Biochemist: The target is 50S ribosomal protein L18 from Caesalpinioideae: MGEKRYLLRLFISAKHITANVMDESSCRIVATASTVEHAIKDAFDAKASASAIGEVLAMRLKSEGLGSGVHIDATREIQNKELHSCPKAWAILNAMRNRGFRIVLPHHNSNSYSS

The starting antibody Fv, numbered sequentially along its heavy (H:) and light (L:) chains, is: VH: QVQLVQSGAEVKKPGSSVKVSCKASGYTFTDHFIHWVRQAPGQGLEWIGWIDADDGETEYNEKFKGKATITADESTNTAYMELSSLRSEDTAVYYCARQGDKMILDYWGQGTLVTVSS VL: DIQMTQSPSTLSASVGDRVTITCRSSQSISDSNVGIYVEWYQQKPGKAPKLLIYKASKLQSGVPARFSGSGSGTEFTLTISSLQPDDFATYYCFQYSIFGMTFGQGTKVEVK

In silico complex, binder last:
């Protein structure tokens, strides 16, 4: 049984934020949170949308059985979409980290190993 | 040309509030966040927070939660920062800065001196 | 929160000198995969700061080539290869990461 990898995907536009976590081995989406959902609109206003998405996503991951200490890999998403200068992306990630998830991020390589 | 023009210097009494404006021009206001940064006399820079000019979402440095409130008015291309319950320690120059596409703070306003004294 | 500590706090130099300023993060690498992105700003008295370097090593448009940045992990440097009269100023590192955004305390480069 190989180590499971959970990949974060972020879709941030002018009007909406959608984030999901995918099980890499099965290509199934484990949990999604989006600002288009009535429940999130009712619970949060536009001023808190990015942080709220991260918190809701974290809660949904926990309801799927993924608890504290689980690694969520954002490396590819940050690099491929150049999200390093996107404060809303960092707000989502920090909300998930505050709920106990370990966020894997890009870092400068100097012969270090990712394991 | 991208330009951020801030409101003029303010002298305030302890316990009052002040609202600093930052009027943007030369770009589409809603496409870029506005950050606020403070610098007390003779001191370094401190990041206060940002606002998404499109939807009003904000994030604050924990030190400034409850002290600063950042807003934006896209109809006038103006961002605002209000400081409440002013104390002498709040005396500083306050800057607004635009977030760039690849970097955080690419264009800066001229700064607004807020002086709090009895 | 991440602290960013610059060294030296003050540096006396002459025109033509090579100047190096260091910025070090308080974040422990052993506990997490933390990506820290660093920018460098120049500020002259009475003026707003000006961006020099972003993403640790990328030179902002219009900034002279004598400025360069390097570093990774928790330690970053700004180098001025041959100091010019216009370079006497205060320099700030600025980090952003999952832990937020933080300026270093600044390094004043003054005339020897």
């Amino acid at each position: 049984m190989g180590e499971k990898r959970y990949l974060l995907r972020l879709f941030i536009s002018a009007k909406h934020i959608t984030a999901n976590v995918m099980d890499e081995s099965s290509c199934r989406i484990v949990a999604t949170a989006s600002t288009v959902e009535h429940a999130i609109k009712d619970a949060f206003d536009a001023k808190a949308s990015a942080s709220a998405i991260g918190e809701v996503l974290a809660m949904r991951l926990k309801s799927e059985g993924l608890g504290s200490g689980v690694h969520i890999d954002a490396t590819r998403e940050i690099q491929n979409k150049e999200l390093h200068s996107c404060p809303k992306a960092w707000a989502i990630l920090n909300a998930m980290r505050n709920r106990g998830f370990r966020i894997v991020l890009p870092h400068h390589n100097s012969n270090s190993y990712s394991s | 040309q991208v330009q951020l023009v801030q409101s003029g210097a303010e002298v305030k009494k302890p316990g009052s509030s002040v609202k600093v404006s930052c009027k943007a021009s030369g770009y589409t206001f809603t496409d870029h966040f506005i950050h606020w940064v403070r610098q007390a006399p003779g001191q370094g820079l401190e990041w206060i927070g940002w606002i998404d000019a499109d939807d009003g979402e904000t994030e604050y440095n924990e030190k400034f939660k409850g002290k600063a409130t950042i807003t934006a008015d896209e109809s006038t291309n103006t961002a605002y920062m209000e400081l409440s319950s002013l104390r002498s320690e709040d005396t500083a120059v306050y800057y607004c800065a635009r977030q760039g596409d690849k970097m955080i703070l690419d264009y800066w306003g001229q700064g607004t001196l807020v002086t709090v004294s009895s | 929160d991440i602290q960013m500590t610059q060294s030296p706090s003050t540096l006396s130099a002459s025109v033509g000198d090579r100047v190096t300023i260091t910025c070090r993060s308080s974040q422990s690498i052993s506990d997490s995969n933390v990506g820290i992105y660093v920018e460098w700003y120049q500020q002259k008295p009475g003026k707003a700061p000006k961006l020099l370097i972003y993403k640790a090593s990328k030179l902002q448009s219009g900034v002279p080539a004598r400025f360069s940045g390097s570093g990774s992990g928790t330690e970053f440097t700004l180098t001025i290869s041959s100091l010019q009269p216009d370079d006497f100023a205060t320099y700030y590192c600025f980090q952003y990461s999952i832990f937020g955004m933080t300026f270093g305390q600044g390094t004043k480069v003054e005339v020897k």

Structural biologist: Every structure and binding effect we discuss is a model's prediction, not an experimental finding.

Biochemist: What does H:E57D do together with L:Y96W?

Structural biologist: Predicted affinity falls. In the starting design, H:Glu57 in CDR-H2 forms a salt bridge with target Lys88 and a hydrogen bond to the target's Ala50 backbone, while L:Tyr96 in CDR-L3 rests against target His84. Aspartate has less reach and tryptophan needs more room, but the variant's pose is too uncertain to show whether either matters.

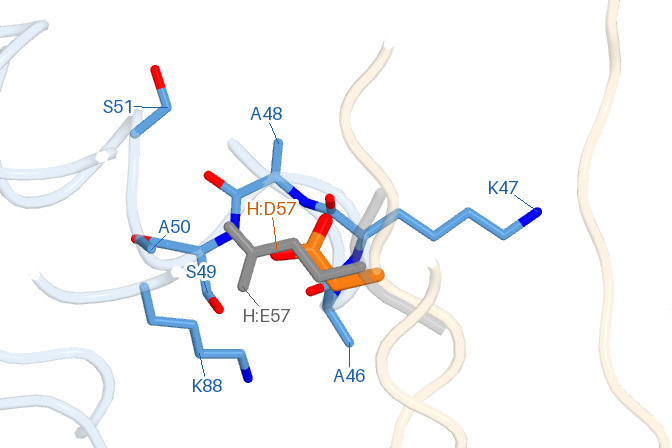
H:E57D laid onto the earlier pose near target Ala50 and Lys88, with the old side chain gray, the new one orange and target residues blue. These views use one predicted model apiece and draw its polar contacts as dashes; the discussion ignores those that don't recur across predictions.

Biochemist: And H:F33D with H:D54M?

Structural biologist: That pair scores below the start. H:Phe33 in CDR-H1 lies against target Pro87 and Lys88, whereas H:Asp54 only grazes target Ala14. Trading an aromatic ring for a small charged group may cost packing, though there is no reliable pose to confirm it.

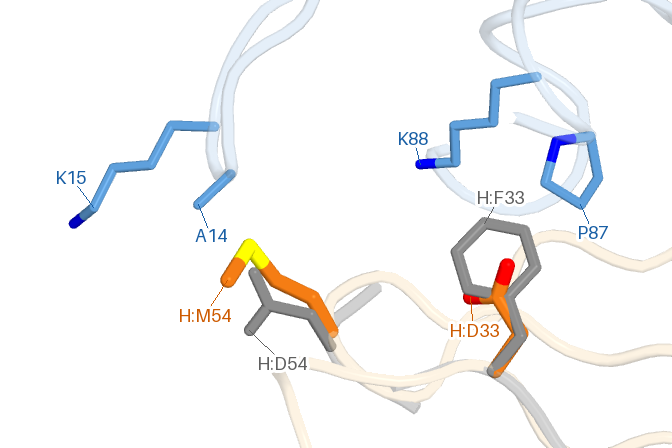
H:F33D and H:D54M laid onto the earlier pose, with target Ala14, Lys15, Pro87 and Lys88.

Biochemist: What about H:F33L plus H:D55A?

Structural biologist: It is a predicted loss, again without a trustworthy pose. Leucine keeps H:33 hydrophobic but lacks the flat ring, and alanine cannot make the salt bridge that H:Asp55 forms with target Lys88. Either could contribute.

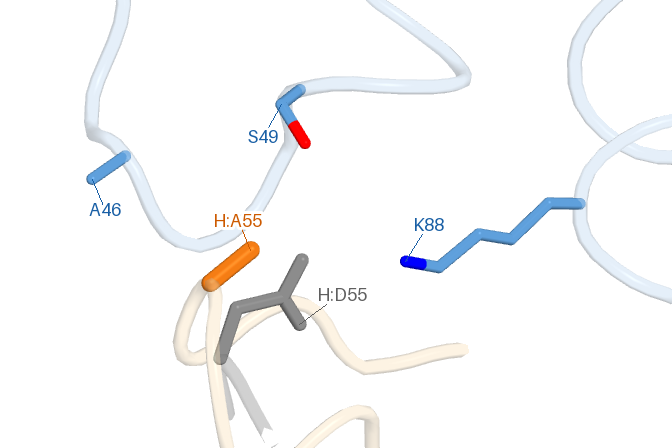
H:D55A with target Ala46, Ser49 and Lys88.

Biochemist: Suppose H:D55M is combined with L:V34L.

Structural biologist: The combination is predicted to weaken binding. Methionine also removes that charge partner for Lys88, while L:Val34 in CDR-L1 only brushes target His107. I suspect the lost charge, but the new placement is unresolved, and the starting design remains the current lead.

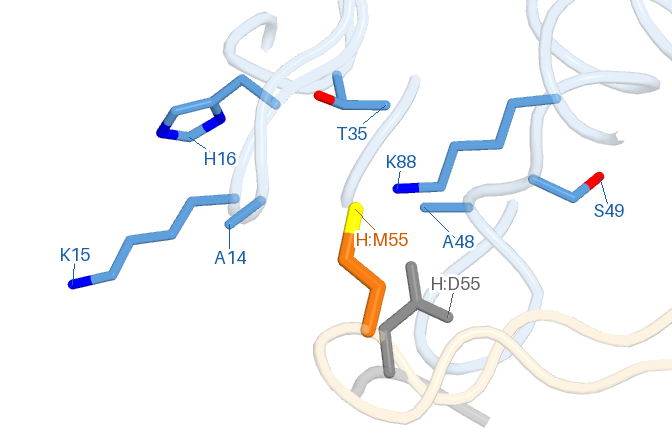
H:D55M with target Ala14, Lys15 and Lys88.

Biochemist: How does L:I29N fare alone?

Structural biologist: Predicted affinity rises, making this the current lead. Neither isoleucine nor asparagine at this CDR-L1 position touches the target consistently, so the contacts don't explain the gain.

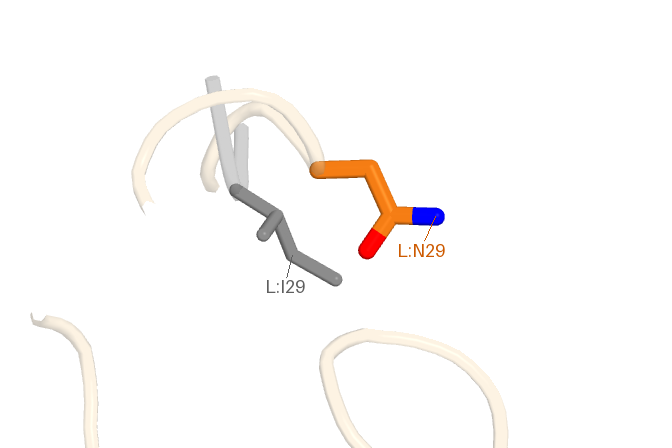
L:I29N, with no target residue near enough to draw.

Biochemist: From there, what comes of H:Q99N and L:I98L?

Structural biologist: A large predicted gain, and both are carried forward. H:Asn99 in CDR-H3 is shorter than glutamine, yet keeps its hydrogen bond to the target's Ser85 backbone and its contact with Pro87. L:Leu98 occupies the same largely hydrophobic patch as isoleucine, formed by target Trp90, Leu93, Arg97, Ile103 and Leu105, but no longer touches Asn94. Nearby, L:Tyr96 now reaches Trp90. A better fit is plausible, though neither substitution can take the credit alone.

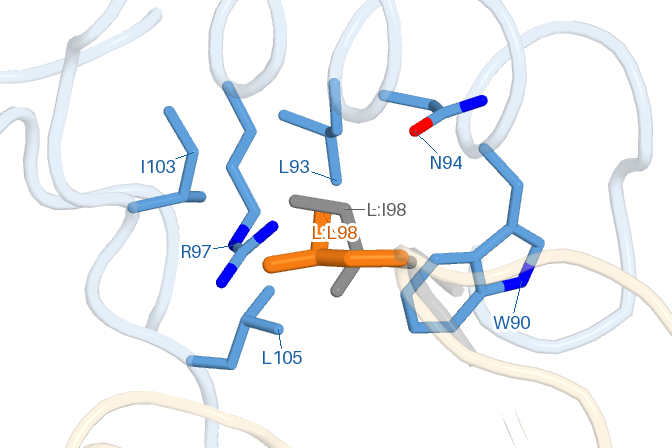
L:I98L among target Trp90, Leu93, Asn94, Arg97, Ile103 and Leu105.

Biochemist: What happens with H:F33I and H:D52W?

Structural biologist: This step scores far below the current lead. H:Ile33 keeps target Pro87 but loses Lys88. H:Trp52 leans on that lysine without the salt bridge aspartate made, and H:Glu57 stops packing against it. New light-chain contacts with target His108 and Asn109 don't make up the difference. Loosening several holds on Lys88 at once may be the cost.

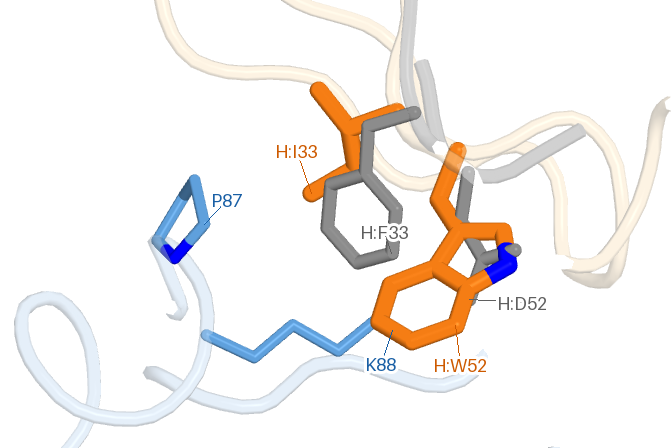
H:D52W and H:F33I beside target Pro87 and Lys88.

Biochemist: Take H:F33Q, H:D54M, L:Y37D and L:K55L together.

Structural biologist: Predicted affinity is about unchanged, so none is kept. H:Gln33 holds only target Pro87, and L:Asp37 gives up tyrosine's contact with Trp90 while just skimming His84 and His108. On the other hand, H:Met54 settles against Ala14, and L:Leu55 in CDR-L2 meets His84 as lysine did. H:Glu57 trades its packing on Lys88 for a hydrogen bond to the target's Ser51 backbone. Gains and losses may cancel.

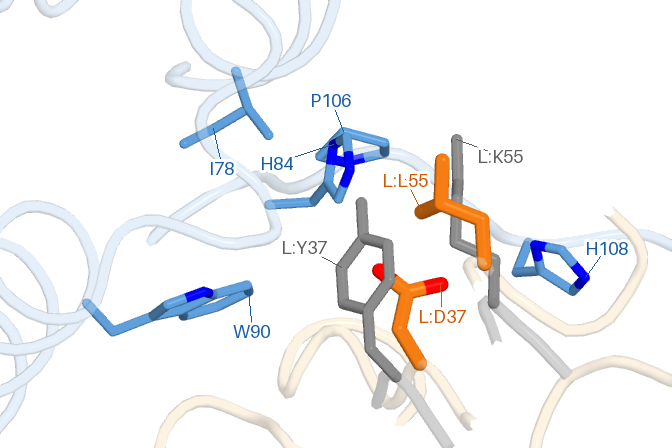
L:Y37D and L:K55L near target His84, Trp90 and His108.

Biochemist: And H:F33M, H:D54L, H:D55Y and L:F99H?

Structural biologist: Together they are predicted to weaken binding. H:Met33 retains target Pro87 and Lys88, H:Leu54 contacts Ala14, and H:Tyr55 hydrogen-bonds to the backbone of Ala14 and Lys15. But the H:Asp55 salt bridge is gone, H:Glu57 no longer packs against Lys88, and L:His99 hardly reaches target Arg97, where phenylalanine lay. The new loop contacts seem not to repay those losses.

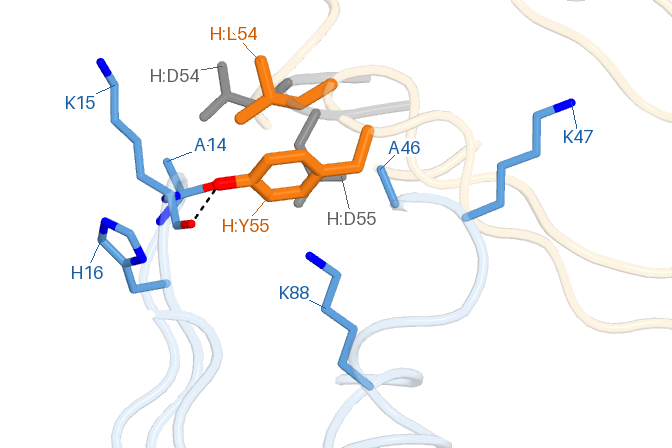
H:D55Y and H:D54L near target Ala14, Lys15 and Lys88.

Biochemist: What does L:Y96F do by itself?

Structural biologist: It scores level with the current lead and is not adopted. Phenylalanine meets target His84 and Trp90 just as tyrosine does, suggesting the hydroxyl adds little.

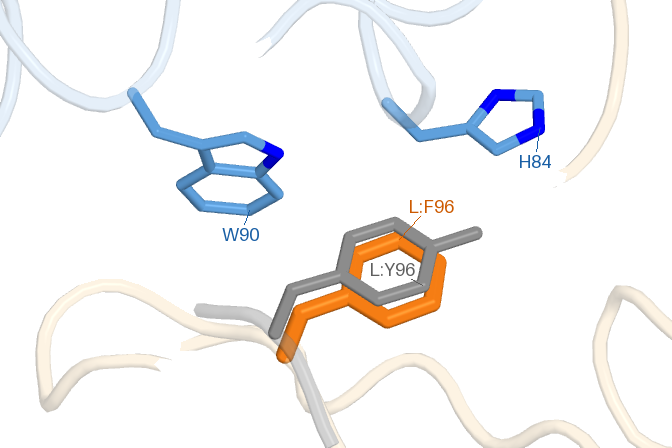
L:Y96F against target His84 and Trp90.

Biochemist: How about L:Y96A with L:L98E?

Structural biologist: There is no clear predicted change, and the current lead stays. L:Ala96 keeps target Trp90 but loses His84. L:Glu98 loses Trp90 and Leu105, still touches Leu93, Arg97 and Ile103, and hydrogen-bonds through its backbone to Asn94 and Arg97. Those polar contacts may offset the reduced packing.

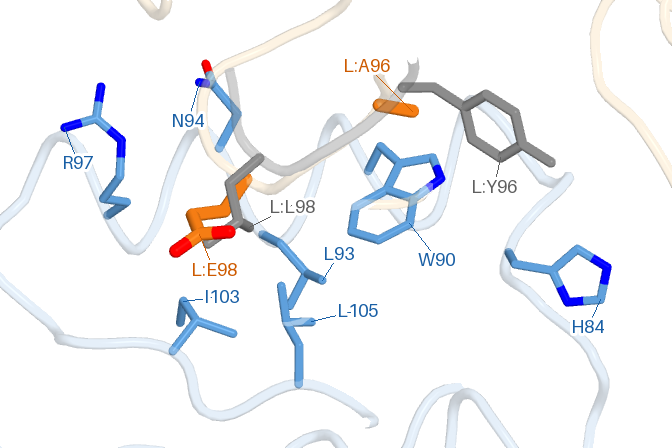
L:L98E and L:Y96A with target His84, Trp90, Asn94 and Arg97.

Biochemist: What follows from H:D54S, H:E57D, H:I104L and L:Y96F?

Structural biologist: Predicted affinity rises, and all four enter the current lead. H:Ser54 packs against target Ala14 and hydrogen-bonds to its backbone, where aspartate made only glancing contact. H:Asp57 loses the salt bridge to Lys88 but still touches it and keeps the bond to Ala50. H:Leu104 stays on target Ser85, and L:Phe96 on His84 and Trp90. The serine's new bond is a plausible cause, though it is not isolated.

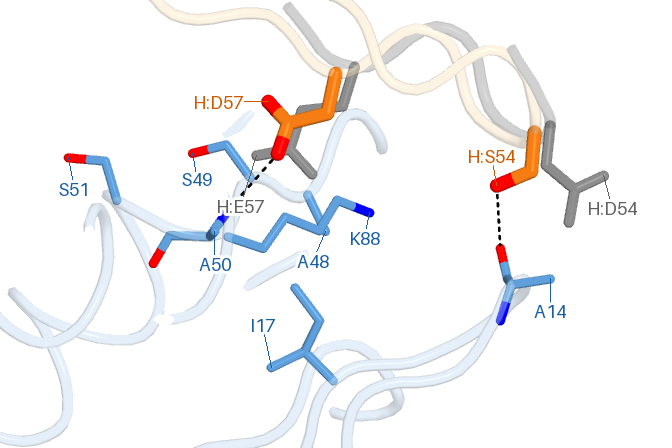
H:E57D and H:D54S near target Ala14, Ser49, Ala50 and Lys88.

Biochemist: On that background, what about H:D52W with H:K102H?

Structural biologist: The pair scores above the current lead and replaces it. H:Trp52 gives up the salt bridge but packs against target Lys88 and Ala14, hydrogen-bonding to the Ala14 backbone. H:His102 in CDR-H3 keeps lysine's backbone bond to target His84 and adds a hydrogen bond to Glu82. H:Phe33 also picks up Cys86, and the H:Ser54 backbone bonds to Lys15. The tryptophan made neither Ala14 contact when paired with H:Ile33, so its value may depend on its neighbors.

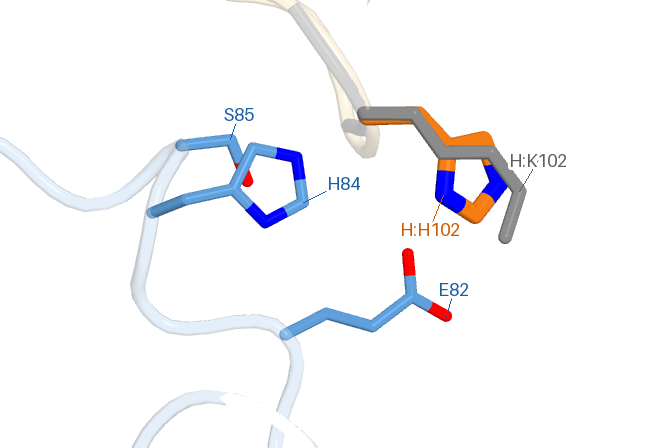
H:K102H beside target Glu82, His84 and Ser85.

Biochemist: What if H:W52D is paired with H:L104P?

Structural biologist: Predicted affinity falls sharply. H:Asp52 regains the Lys88 salt bridge but loses target Ala14, and H:Phe33 lets go of Cys86. H:Pro104 scarcely reaches Ser85, where leucine packed, and proline could also distort CDR-H3. The two effects can't be separated.

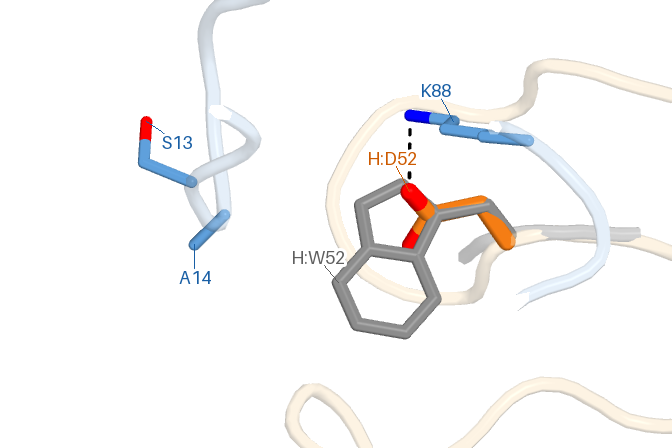
H:W52D with target Ser13, Ala14 and Lys88.

Biochemist: And H:L104M alone?

Structural biologist: Predicted binding holds about steady, so leucine stays. Methionine keeps target Ser85 and extends to Pro87, while the L:Ile36 backbone bonds to His108. The extra contacts bring no evident benefit.

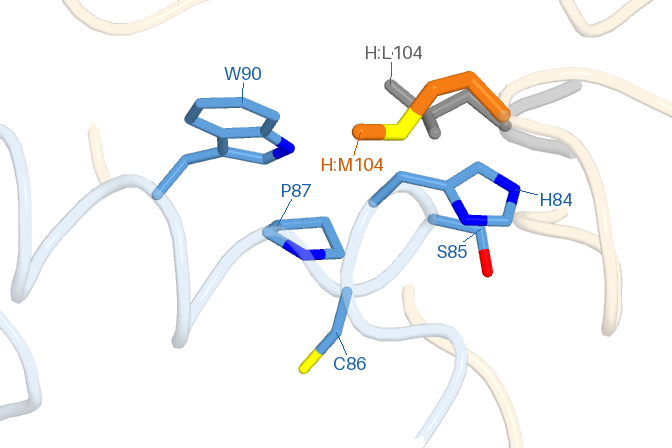
H:L104M near target Ser85, Cys86 and Pro87.

Biochemist: What do H:D55K and H:H102Q do?

Structural biologist: They bring a large predicted loss. H:Lys55 abandons the salt bridge and lies against target Lys15, putting positive charge in an area already rich in lysine. H:Gln102 keeps the backbone bond to His84 but loses Glu82. The H:Trp52 bond to Ala14, the H:Ser54 bond to Lys15 and the H:Phe33 contact with Cys86 also disappear. H:Asp57 forms a salt bridge with Lys88, apparently too little to compensate.

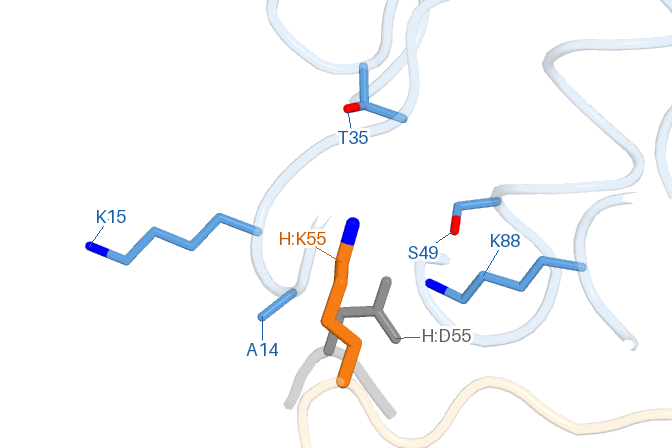
H:D55K near target Ala14, Lys15 and Lys88.

Biochemist: Which design comes out best overall?

Structural biologist: The one carrying H:D52W, H:D54S, H:E57D, H:Q99N, H:K102H, H:I104L, L:I29N, L:Y96F and L:I98L. It scores far above the start, with a confidently predicted interface. Its sequence is: VH: QVQLVQSGAEVKKPGSSVKVSCKASGYTFTDHFIHWVRQAPGQGLEWIGWIWASDGDTEYNEKFKGKATITADESTNTAYMELSSLRSEDTAVYYCARNGDHMLLDYWGQGTLVTVSS VL: DIQMTQSPSTLSASVGDRVTITCRSSQSNSDSNVGIYVEWYQQKPGKAPKLLIYKASKLQSGVPARFSGSGSGTEFTLTISSLQPDDFATYYCFQFSLFGMTFGQGTKVEVK

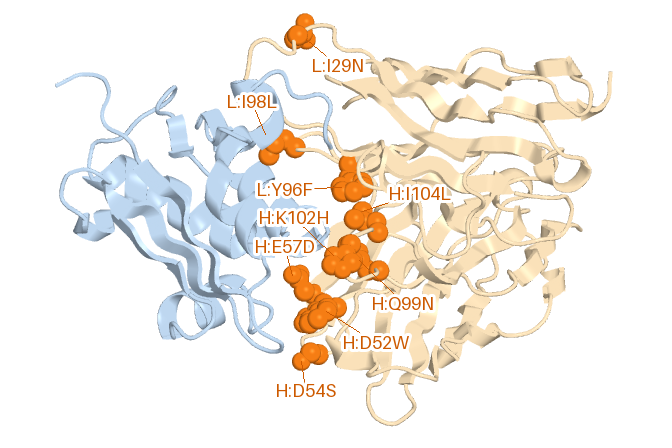
The whole final complex, with the target pale blue, the binder pale orange and side chains that differ from the start as orange spheres.

Biochemist: So what does this target want from a binder?

Structural biologist: The predictions favor enclosing target Pro87 and Lys88 with aromatic side chains, H:Phe33, H:Trp50 and H:Trp52, while H:Asp55 supplies a negative charge for the lysine. Beside them, H:Trp52 and the small, polar H:Ser54 bond to the target's Ala14 backbone. Along the target's Glu82 to Ser85 loop, the models favor hydrogen-bonding residues, H:Asn99 and H:His102, with leucine or methionine at H:104. On the light chain, L:Tyr37 and L:Phe96 cover target His84 and Trp90, L:Leu98 fills the hydrophobic patch, and L:Phe99 lies on Arg97, although positions 96 and 98 tolerate some change.

The predictions argue against removing or reversing the charge at H:55 and against proline at H:104, and no variant replacing H:Phe33 scores above its parent. Those substitutions always come with others, so treat these warnings as patterns rather than proven causes.